# A nanobody against an HPr domain-containing protein

The surface covered by the nanobody comprised several strands, their adjoining loops and part of a helix in an HPr domain-containing protein from Fictibacillus. It offered aromatic and aliphatic side chains, backbone groups available for hydrogen bonding, and scattered charges. All structures and binding effects described here came from computation, not from measurement.

Target sequence: MKTYCFLQEKMNSRTISKLVHKANEFEECQIYFEFDNCQMNAKSMLSMSKLSGMAGLCCITAQGQDQQDALEGIREICAGKLV

Starting nanobody: DVQLVESGGGLVQPGGSLRLSCAASGFTSSNVLLGWFRQAPGKEREFIGAIQVRDNKPYYAISERGRFTISRDNSKNTLYLQMNSLRPEDTAVYYCAAVPLRSATIIIEEDFNYWGQGTLVTVSS

Here is the predicted structure of the unmutated complex.
């Protein structure tokens, strides 16, 4: 299950932390952020810190149990809503 | 008033090509992201790609790389989708959409708030 987001400017560390925390709520779901050929494990703060250097189109993939809820939670954080 | 009107849909054979147009009018700012989406019967709407009006830089969904090209003619305010090597799976209603970029640093699919009525593409032998 996929969704896309467009990053107008580099993502700040607070938003990255919220995304990692949210992703870790879904233990039986694999969640990735992908730019071109760069794939980031959404549950890893180290991996996701790369988003601070990126802008443009990002693909977010969720596969596993509760994958729809996982993507919805990720989308809400991207829209600036609290989860 | 913002208006988006798609055209260029039709019937095409597998392996063929088609260019869709989207006439965009009524924008008060060039700080806009224009996008292409499609929806096949019984499927969720799928993002194809987008172009940032200010710099004409295109962006593509990972799954659509290589077959589709997005471009824009500044003088006509027209967005294009060039589709090559068409397959029956590309049969869908194709939509042009727009979102002003002033409201957030991250734009998601749900933020697109201007939509055309769609143009049907049928790929069949």
């Amino acid at each position: 299950m996929k969704t896309y987001c467009f990053l107008q400017e580099k993502m700040n560390s607070r938003t990255i932390s919220k995304l990692v925390h949210k992703a870790n709520e879904f233990e039986e779901c694999q969640i990735y952020f992908e730019f071109d050929n760069c794939q980031m494990n959404a549950k890893s703060m180290l991996s996701m810190s790369k988003l601070s250097g990126m802008a443009g189109l990002c693909c977010i993939t969720a596969q596993g149990q509760d994958q729809q809820d996982a993507l919805e939670g990720i989308r809400e954080i991207c829209a600036g809503k609290l989860v | 008033d913002v208006q988006l009107v798609e055209s260029g849909g039709g019937l095409v054979q597998p392996g063929g090509s088609l260019r869709l147009s989207c006439a965009a009018s009524g924008f008060t700012s060039s700080n806009v992201l224009l996008g292409w989406f499609r929806q096949a019967p019984g499927k969720e709407r799928e993002f194809i790609g987008a172009i940032q009006v200010r710099d004409n830089k295109p962006y593509y969904a990972i799954s659509e790389r290589g077959r589709f090209t997005i471009s824009r003619d500044n003088s006509k305010n027209t967005l294009y989708l060039q589709m090559n090597s068409l397959r029956p799976e590309d049969t869908a209603v194709y939509y042009c959409a727009a979102v002003p970029l002033r409201s957030a640093t991250i734009i998601i699919e749900e933020d697109f708030n201007y939509w055309g009525q769609g143009t049907l593409v049928t790929v069949s032998s």

Residues are numbered sequentially along each chain, not by an antibody convention. In the starting model, binder Leu33 in CDR1 and Gln52 and Tyr59 in CDR2 gathered around target Phe6, while framework residues covered target Tyr4. CDR3 ran from the target's Gln8 loop to the helix bearing Arg75 and Cys78. Each candidate was made from the incumbent, the best design so far, and compared with it.

## The Gln8 loop and the Phe6 patch

The first candidate had asparagine in place of binder Leu101 and came out far behind in the prediction. Leucine had rested against target Gln8, a contact that a smaller, polar side chain may have failed to preserve. The candidate could not be placed reliably on the target, so its own contacts were unknown.

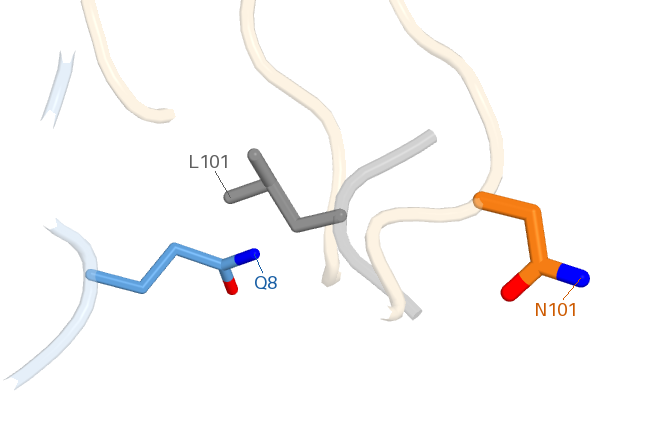
Asparagine (orange) in place of binder Leu101 (gray), laid onto the earlier pose beside target Gln8 (blue). In every panel, a dashed line is a polar contact in that particular model; the text follows the consensus of the predictions, so the two can differ.

Isoleucine in place of binder Tyr59, with tryptophan in place of Ile106, was predicted to impair binding. Tyr59 had covered target Phe6, Gly56 and Leu57, while Ile106 had nestled among target Cys5, Leu7, Met11 and Cys78. Lost coverage or crowding could have been responsible, but no dependable structure emerged.

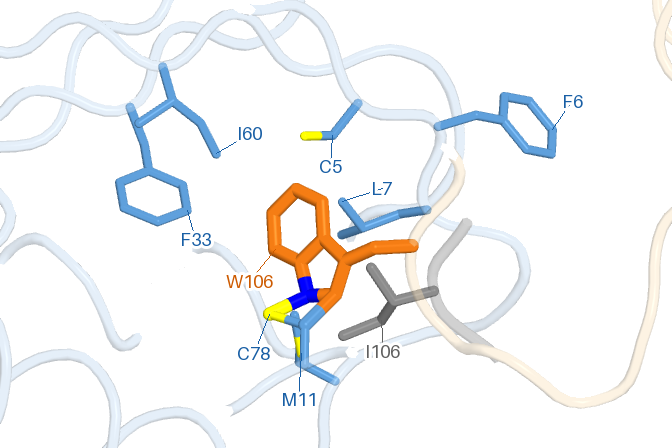
Tryptophan in place of binder Ile106, with target Cys5, Leu7, Met11 and Cys78.

With lysine in place of binder Leu33 and phenylalanine in place of Tyr59, predicted binding fell sharply. Both original residues had touched target Phe6. The new arrangement was uncertain, and the likely cost of a charge at this nonpolar patch could not be separated from removal of the tyrosine hydroxyl.

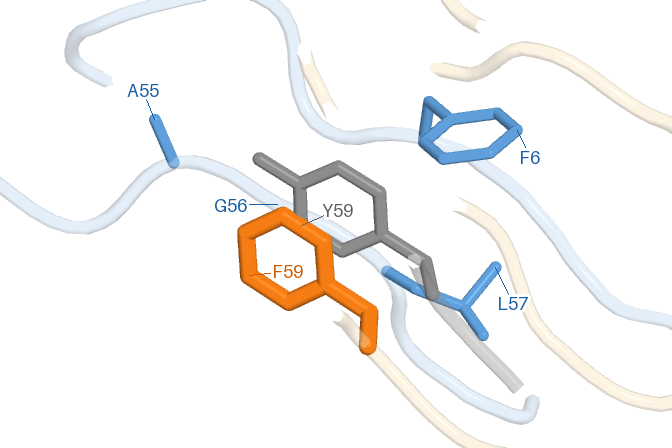
Phenylalanine in place of binder Tyr59, with target Phe6, Gly56 and Leu57.

A candidate carrying proline in place of binder Leu101 and valine in place of Thr105 came out behind in the prediction. Both positions had contacted target Gln8, Thr105 through its backbone. Proline restricts a loop's shape and valine lacks threonine's hydroxyl, but no trustworthy model showed whether either mattered.

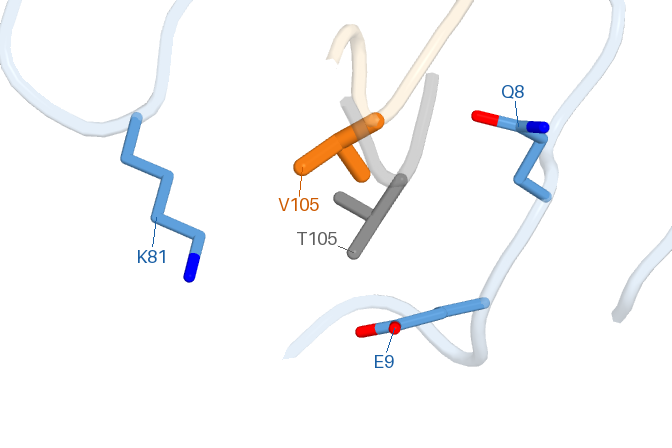
Valine in place of binder Thr105, with target Gln8, Glu9 and Lys81.

Histidine in place of binder Leu101 was predicted to impair binding. Its placement was unresolved, although this result and that for asparagine suggested that leucine's nonpolar surface suited the position beside target Gln8.

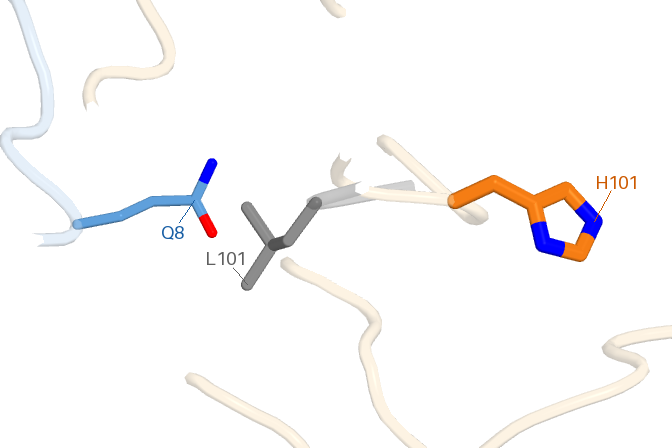
Histidine in place of binder Leu101, laid onto the earlier pose beside target Gln8.

Next came leucine in place of binder Tyr59 and tyrosine in place of Thr105, a pair that trailed the incumbent in the prediction. It removed a ring beside target Phe6 and added one where threonine had met target Glu9. Either might have disturbed the fit, which could not be modelled with confidence.

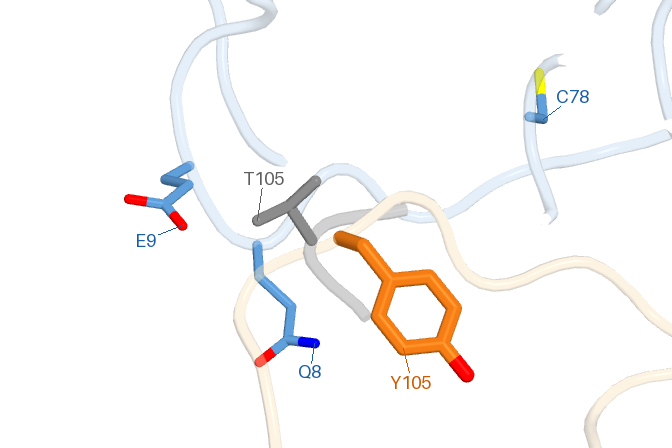
Tyrosine in place of binder Thr105, laid onto the earlier pose near target Gln8, Glu9 and Cys78.

On its own, tryptophan in place of binder Tyr59 came out behind in the prediction. No reliable contacts were available, but aromatic character alone was apparently insufficient to reproduce tyrosine's fit over target Phe6, Gly56 and Leu57.

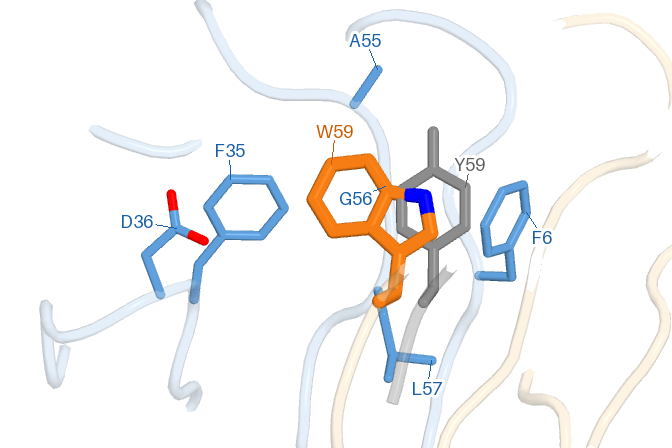
Tryptophan in place of binder Tyr59, with target Phe6, Asp36, Gly56 and Leu57.

## From Arg75 across the strands

Threonine in place of binder Ile108 left predicted binding about the same, and the incumbent stayed. Isoleucine had leaned on target Arg75, whereas threonine only grazed target Thr3 and Arg75. Binder Glu110 also ceased to lie near the like charge of target Glu72, which may have offset the lighter packing.

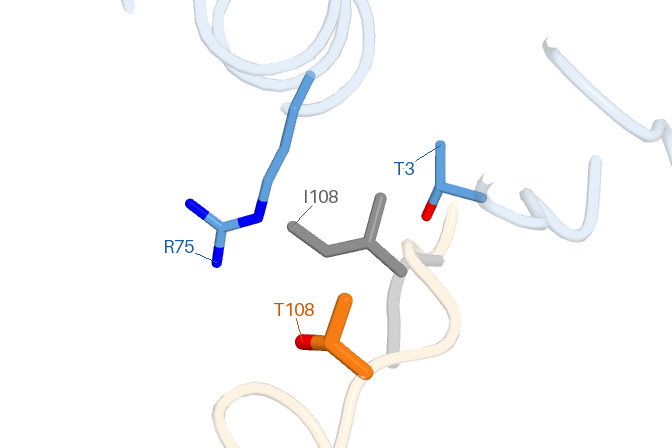
Threonine in place of binder Ile108 near target Thr3 and Arg75, with the old binder laid onto the new pose.

Histidine in place of binder Gln52, together with arginine in place of Tyr59, was predicted to impair binding. Both positions had bordered target Phe6. A charged group may have suited that patch poorly, but the complex was too uncertain to implicate either change.

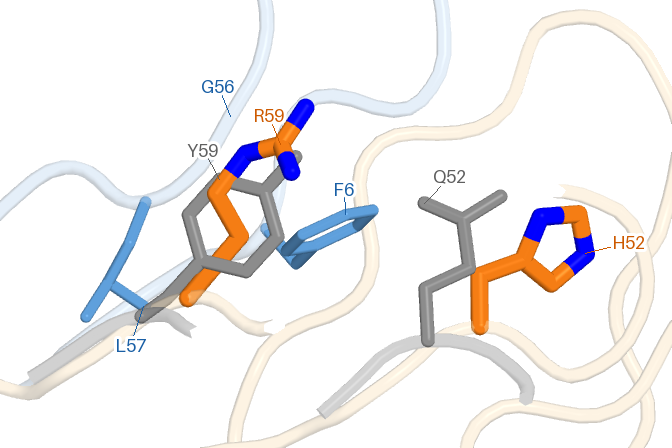
Arginine and histidine in place of binder Tyr59 and Gln52, with target Phe6, Gly56 and Leu57.

The candidate with glycine in place of binder Ala104 and glutamate in place of Ile108 fell behind in the prediction. Alanine's backbone had hydrogen-bonded to target Gln8, and isoleucine had touched target Arg75. Added loop flexibility or lost nonpolar surface were possible causes, with no credible structure to check them against.

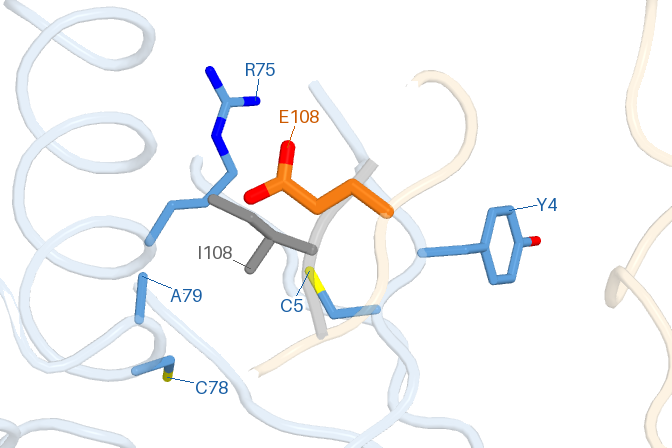
Glutamate in place of binder Ile108, with target Tyr4, Cys5 and Arg75.

Glutamine in place of binder Leu101 and tyrosine in place of Ile106 were together predicted to impair binding. The position beside target Gln8 became polar, and the one among target Leu7, Met11 and Cys78 became bulkier. Either could have spoiled the packing, though the new contacts remained undetermined.

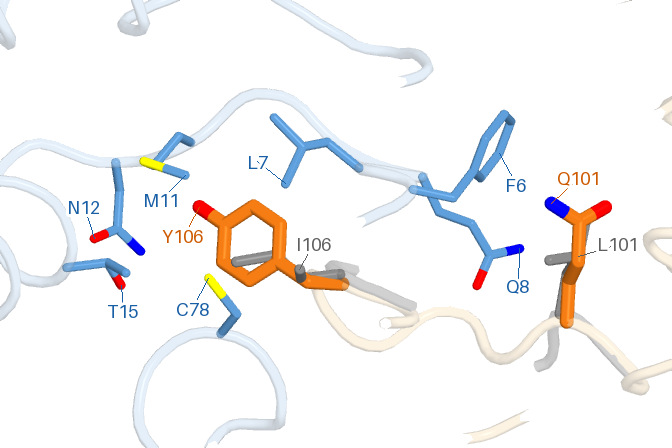
Tyrosine and glutamine in place of binder Ile106 and Leu101, with target Leu7, Gln8, Met11 and Cys78.

With arginine in place of binder Ala104 and leucine in place of Ile106, the candidate came out ahead in the prediction and became the incumbent. Arg104 lay against target Glu9, an opposite charge, and its hydrogen bond to target Gln8 joined backbone to backbone. Leu106 left isoleucine's hydrophobic cluster, touched target Phe6 and took over the backbone bond to it from binder Ile107.

Meanwhile, binder Thr105 reached target Leu7 and hydrogen-bonded to the backbone of Cys78, and binder Leu101 gained contact with target Phe6. CDR3 thus appeared to have slipped by one residue along the target, giving unchanged residues new partners. Neither change could be credited alone.

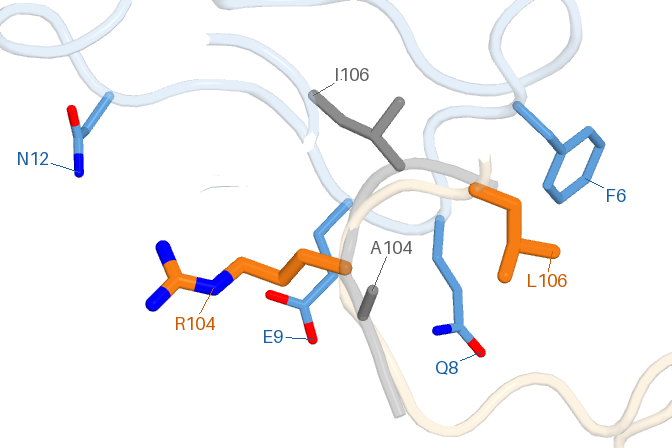
Leucine and arginine in place of binder Ile106 and Ala104 near target Phe6, Gln8 and Glu9, with the old binder laid onto the new pose.

## The strand edge and the neighboring helix

Leucine in place of binder Glu109 was predicted to impair binding. In the incumbent, glutamate had hydrogen-bonded to target Thr3 and the backbone of Tyr4. Leucine instead lay against target Tyr4 and Leu57, pairing backbones with Tyr4. The binder shifted, and its Thr105 lost target Leu7 and Cys78 as its Leu106 gained them. The new packing apparently did not repay the lost interactions.

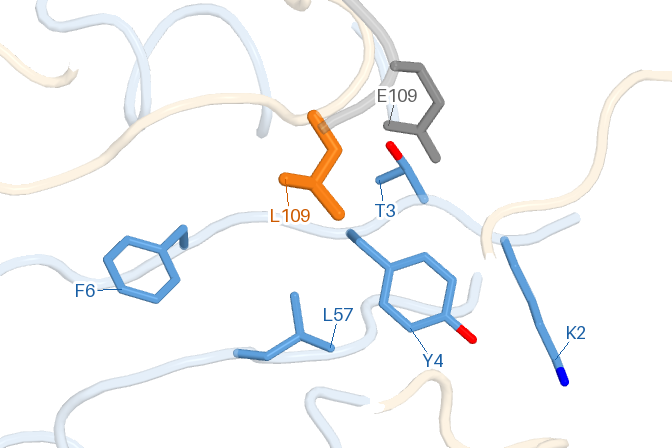
Leucine in place of binder Glu109, with target Thr3, Tyr4 and Leu57.

Aspartate in place of binder Glu110 was predicted to improve binding and was carried forward. Both acids formed a salt bridge with target Arg75, so the contacts did not explain the gain. Possibly the shorter side chain gave up less freedom on pairing.

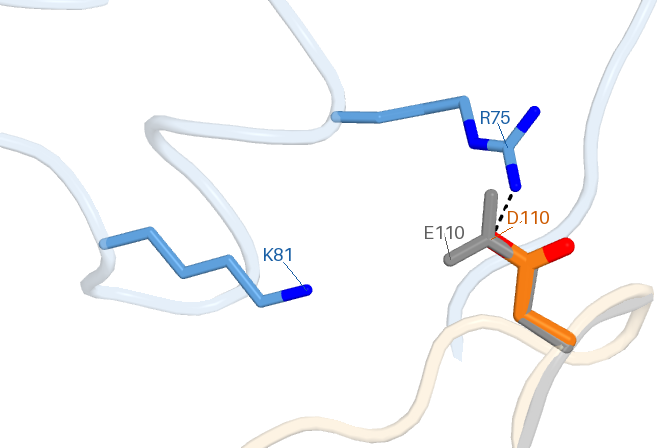
Aspartate in place of binder Glu110, with target Arg75 and Lys81.

Combining serine in place of binder Tyr59 with phenylalanine in place of Thr105 put the candidate behind in the prediction. Serine retained target Leu57 but no longer reached Phe6 or Gly56. Phenylalanine added contact with target Cys5 and Ala79 but lost the hydrogen bond to Cys78, and binder Ile107 parted from Ala79. The added nonpolar contact seemingly failed to cover these losses.

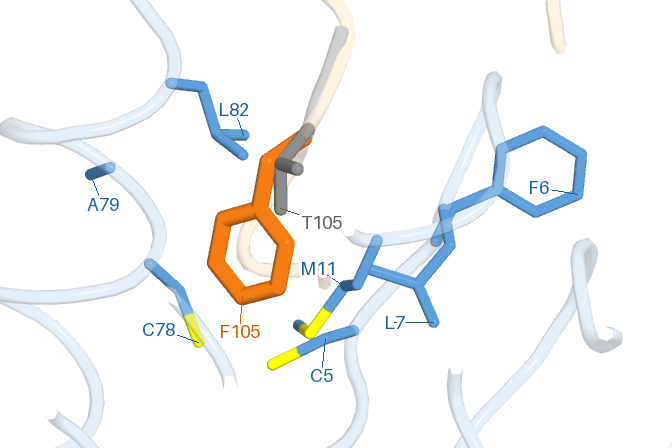
Phenylalanine in place of binder Thr105, with target Cys5, Leu7, Cys78 and Ala79.

Glutamine in place of binder Leu101, paired with threonine in place of Glu109, came out behind in the prediction. Glutamine gained a hydrogen bond to target Gln8, but both it and binder Leu106 lost packing against target Phe6. Threonine merely brushed target Thr3 and Arg75, without glutamate's hydrogen bonds. Either loss could have outweighed the new bond.

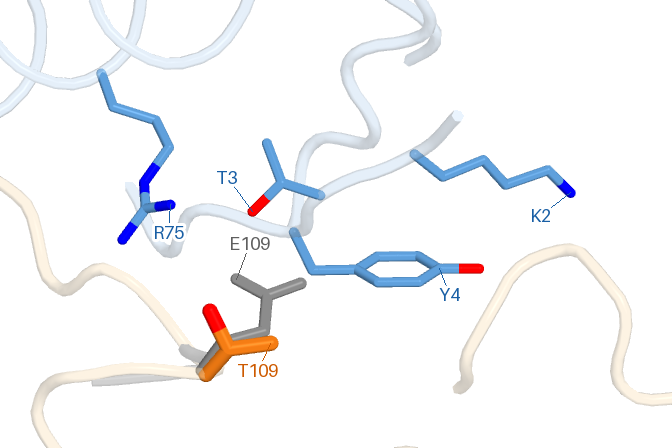
Threonine in place of binder Glu109, with target Thr3, Tyr4 and Arg75.

## The helix face at Arg75 and Ala79

Isoleucine in place of binder Leu106 and leucine in place of Ile107 were predicted to improve binding, and both entered the incumbent. Position 106 kept its backbone bond to target Phe6 but lost its packing there, while position 107 still lay against target Arg75 and Ala79. Binder Leu101 gained a backbone hydrogen bond to target Gln8, and binder Glu109 a salt bridge with Arg75. The exchange of branching patterns may have helped by settling the surrounding loop.

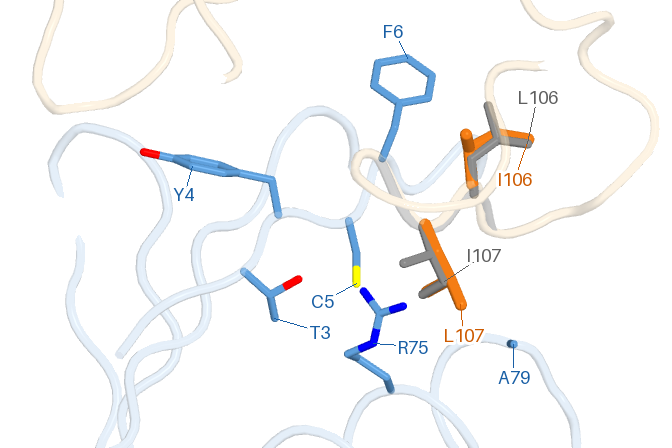
Leucine and isoleucine in place of binder Ile107 and Leu106, with target Phe6, Arg75 and Ala79.

Tyrosine in place of binder Leu107 came out behind in the prediction. It touched target Cys5 and Arg75 and hydrogen-bonded to the latter's backbone, but gave up Ala79. Binder Glu109 also lost its salt bridge, suggesting that the ring disturbed the arrangement around Arg75.

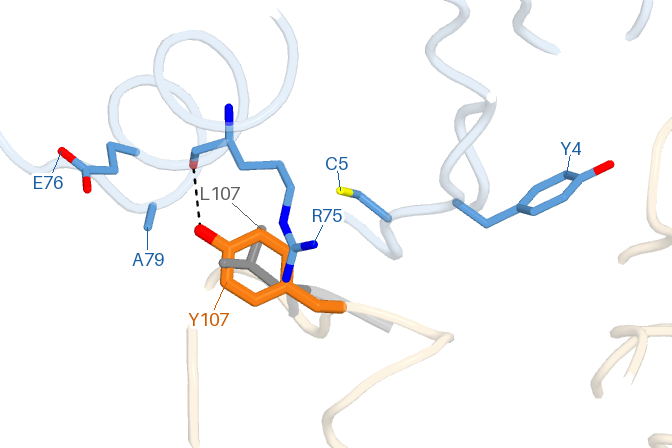
Tyrosine in place of binder Leu107, with target Cys5, Arg75 and Ala79.

Aspartate in place of binder Leu107 was predicted to impair binding severely. It formed a salt bridge with target Arg75, but binder Glu109 lost its own, and leucine's packing against target Arg75 and Ala79 disappeared. The change seemed to trade one ion pair for another while sacrificing nonpolar contact.

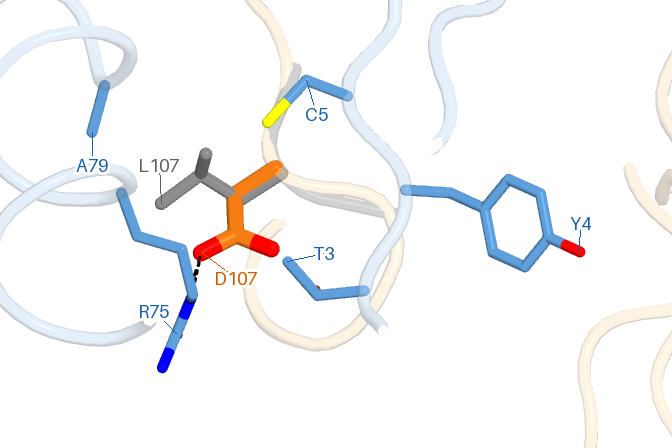
Aspartate in place of binder Leu107, with target Cys5, Arg75 and Ala79.

## The interface as a whole

The best design carried arginine in place of Ala104, leucine in place of Ile107 and aspartate in place of Glu110, with position 106 back at isoleucine. It came out far ahead of the starting nanobody in the prediction, and its interface was modelled with confidence.

Final nanobody: DVQLVESGGGLVQPGGSLRLSCAASGFTSSNVLLGWFRQAPGKEREFIGAIQVRDNKPYYAISERGRFTISRDNSKNTLYLQMNSLRPEDTAVYYCAAVPLRSRTILIEDDFNYWGQGTLVTVSS

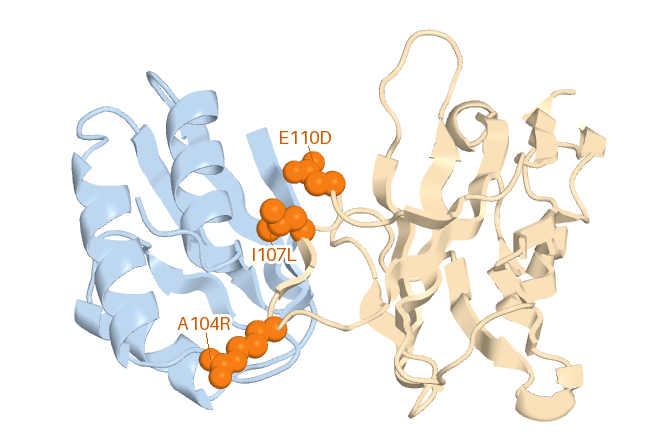
The final complex, with the target pale blue, the binder pale orange and side chains that differ from the start as orange spheres.

The predictions favored a CDR3 whose backbone paired with target Gln8, Phe6 and Tyr4 through binder positions 104, 106 and 108. Complementary charges flanked this stretch: binder Arg104, never tested alone, bridged to target Glu9, and binder Glu109 and Asp110 to target Arg75. Between them, the favored side chains were a small hydrogen-bonding threonine at 105 and an aliphatic leucine at 107, both against the helix.

Around target Phe6, the predictions favored keeping binder Leu33, Tyr59 and Leu101. Binder framework residues Phe47, Ala61 and Ile62 engaged target Tyr4 but were never varied. Single changes argued against asparagine or histidine at binder position 101, tryptophan at 59, leucine at 109, and tyrosine or aspartate at 107. A new hydrogen bond or salt bridge brought no predicted advantage at 107 when it cost the packing and ion pairing already present.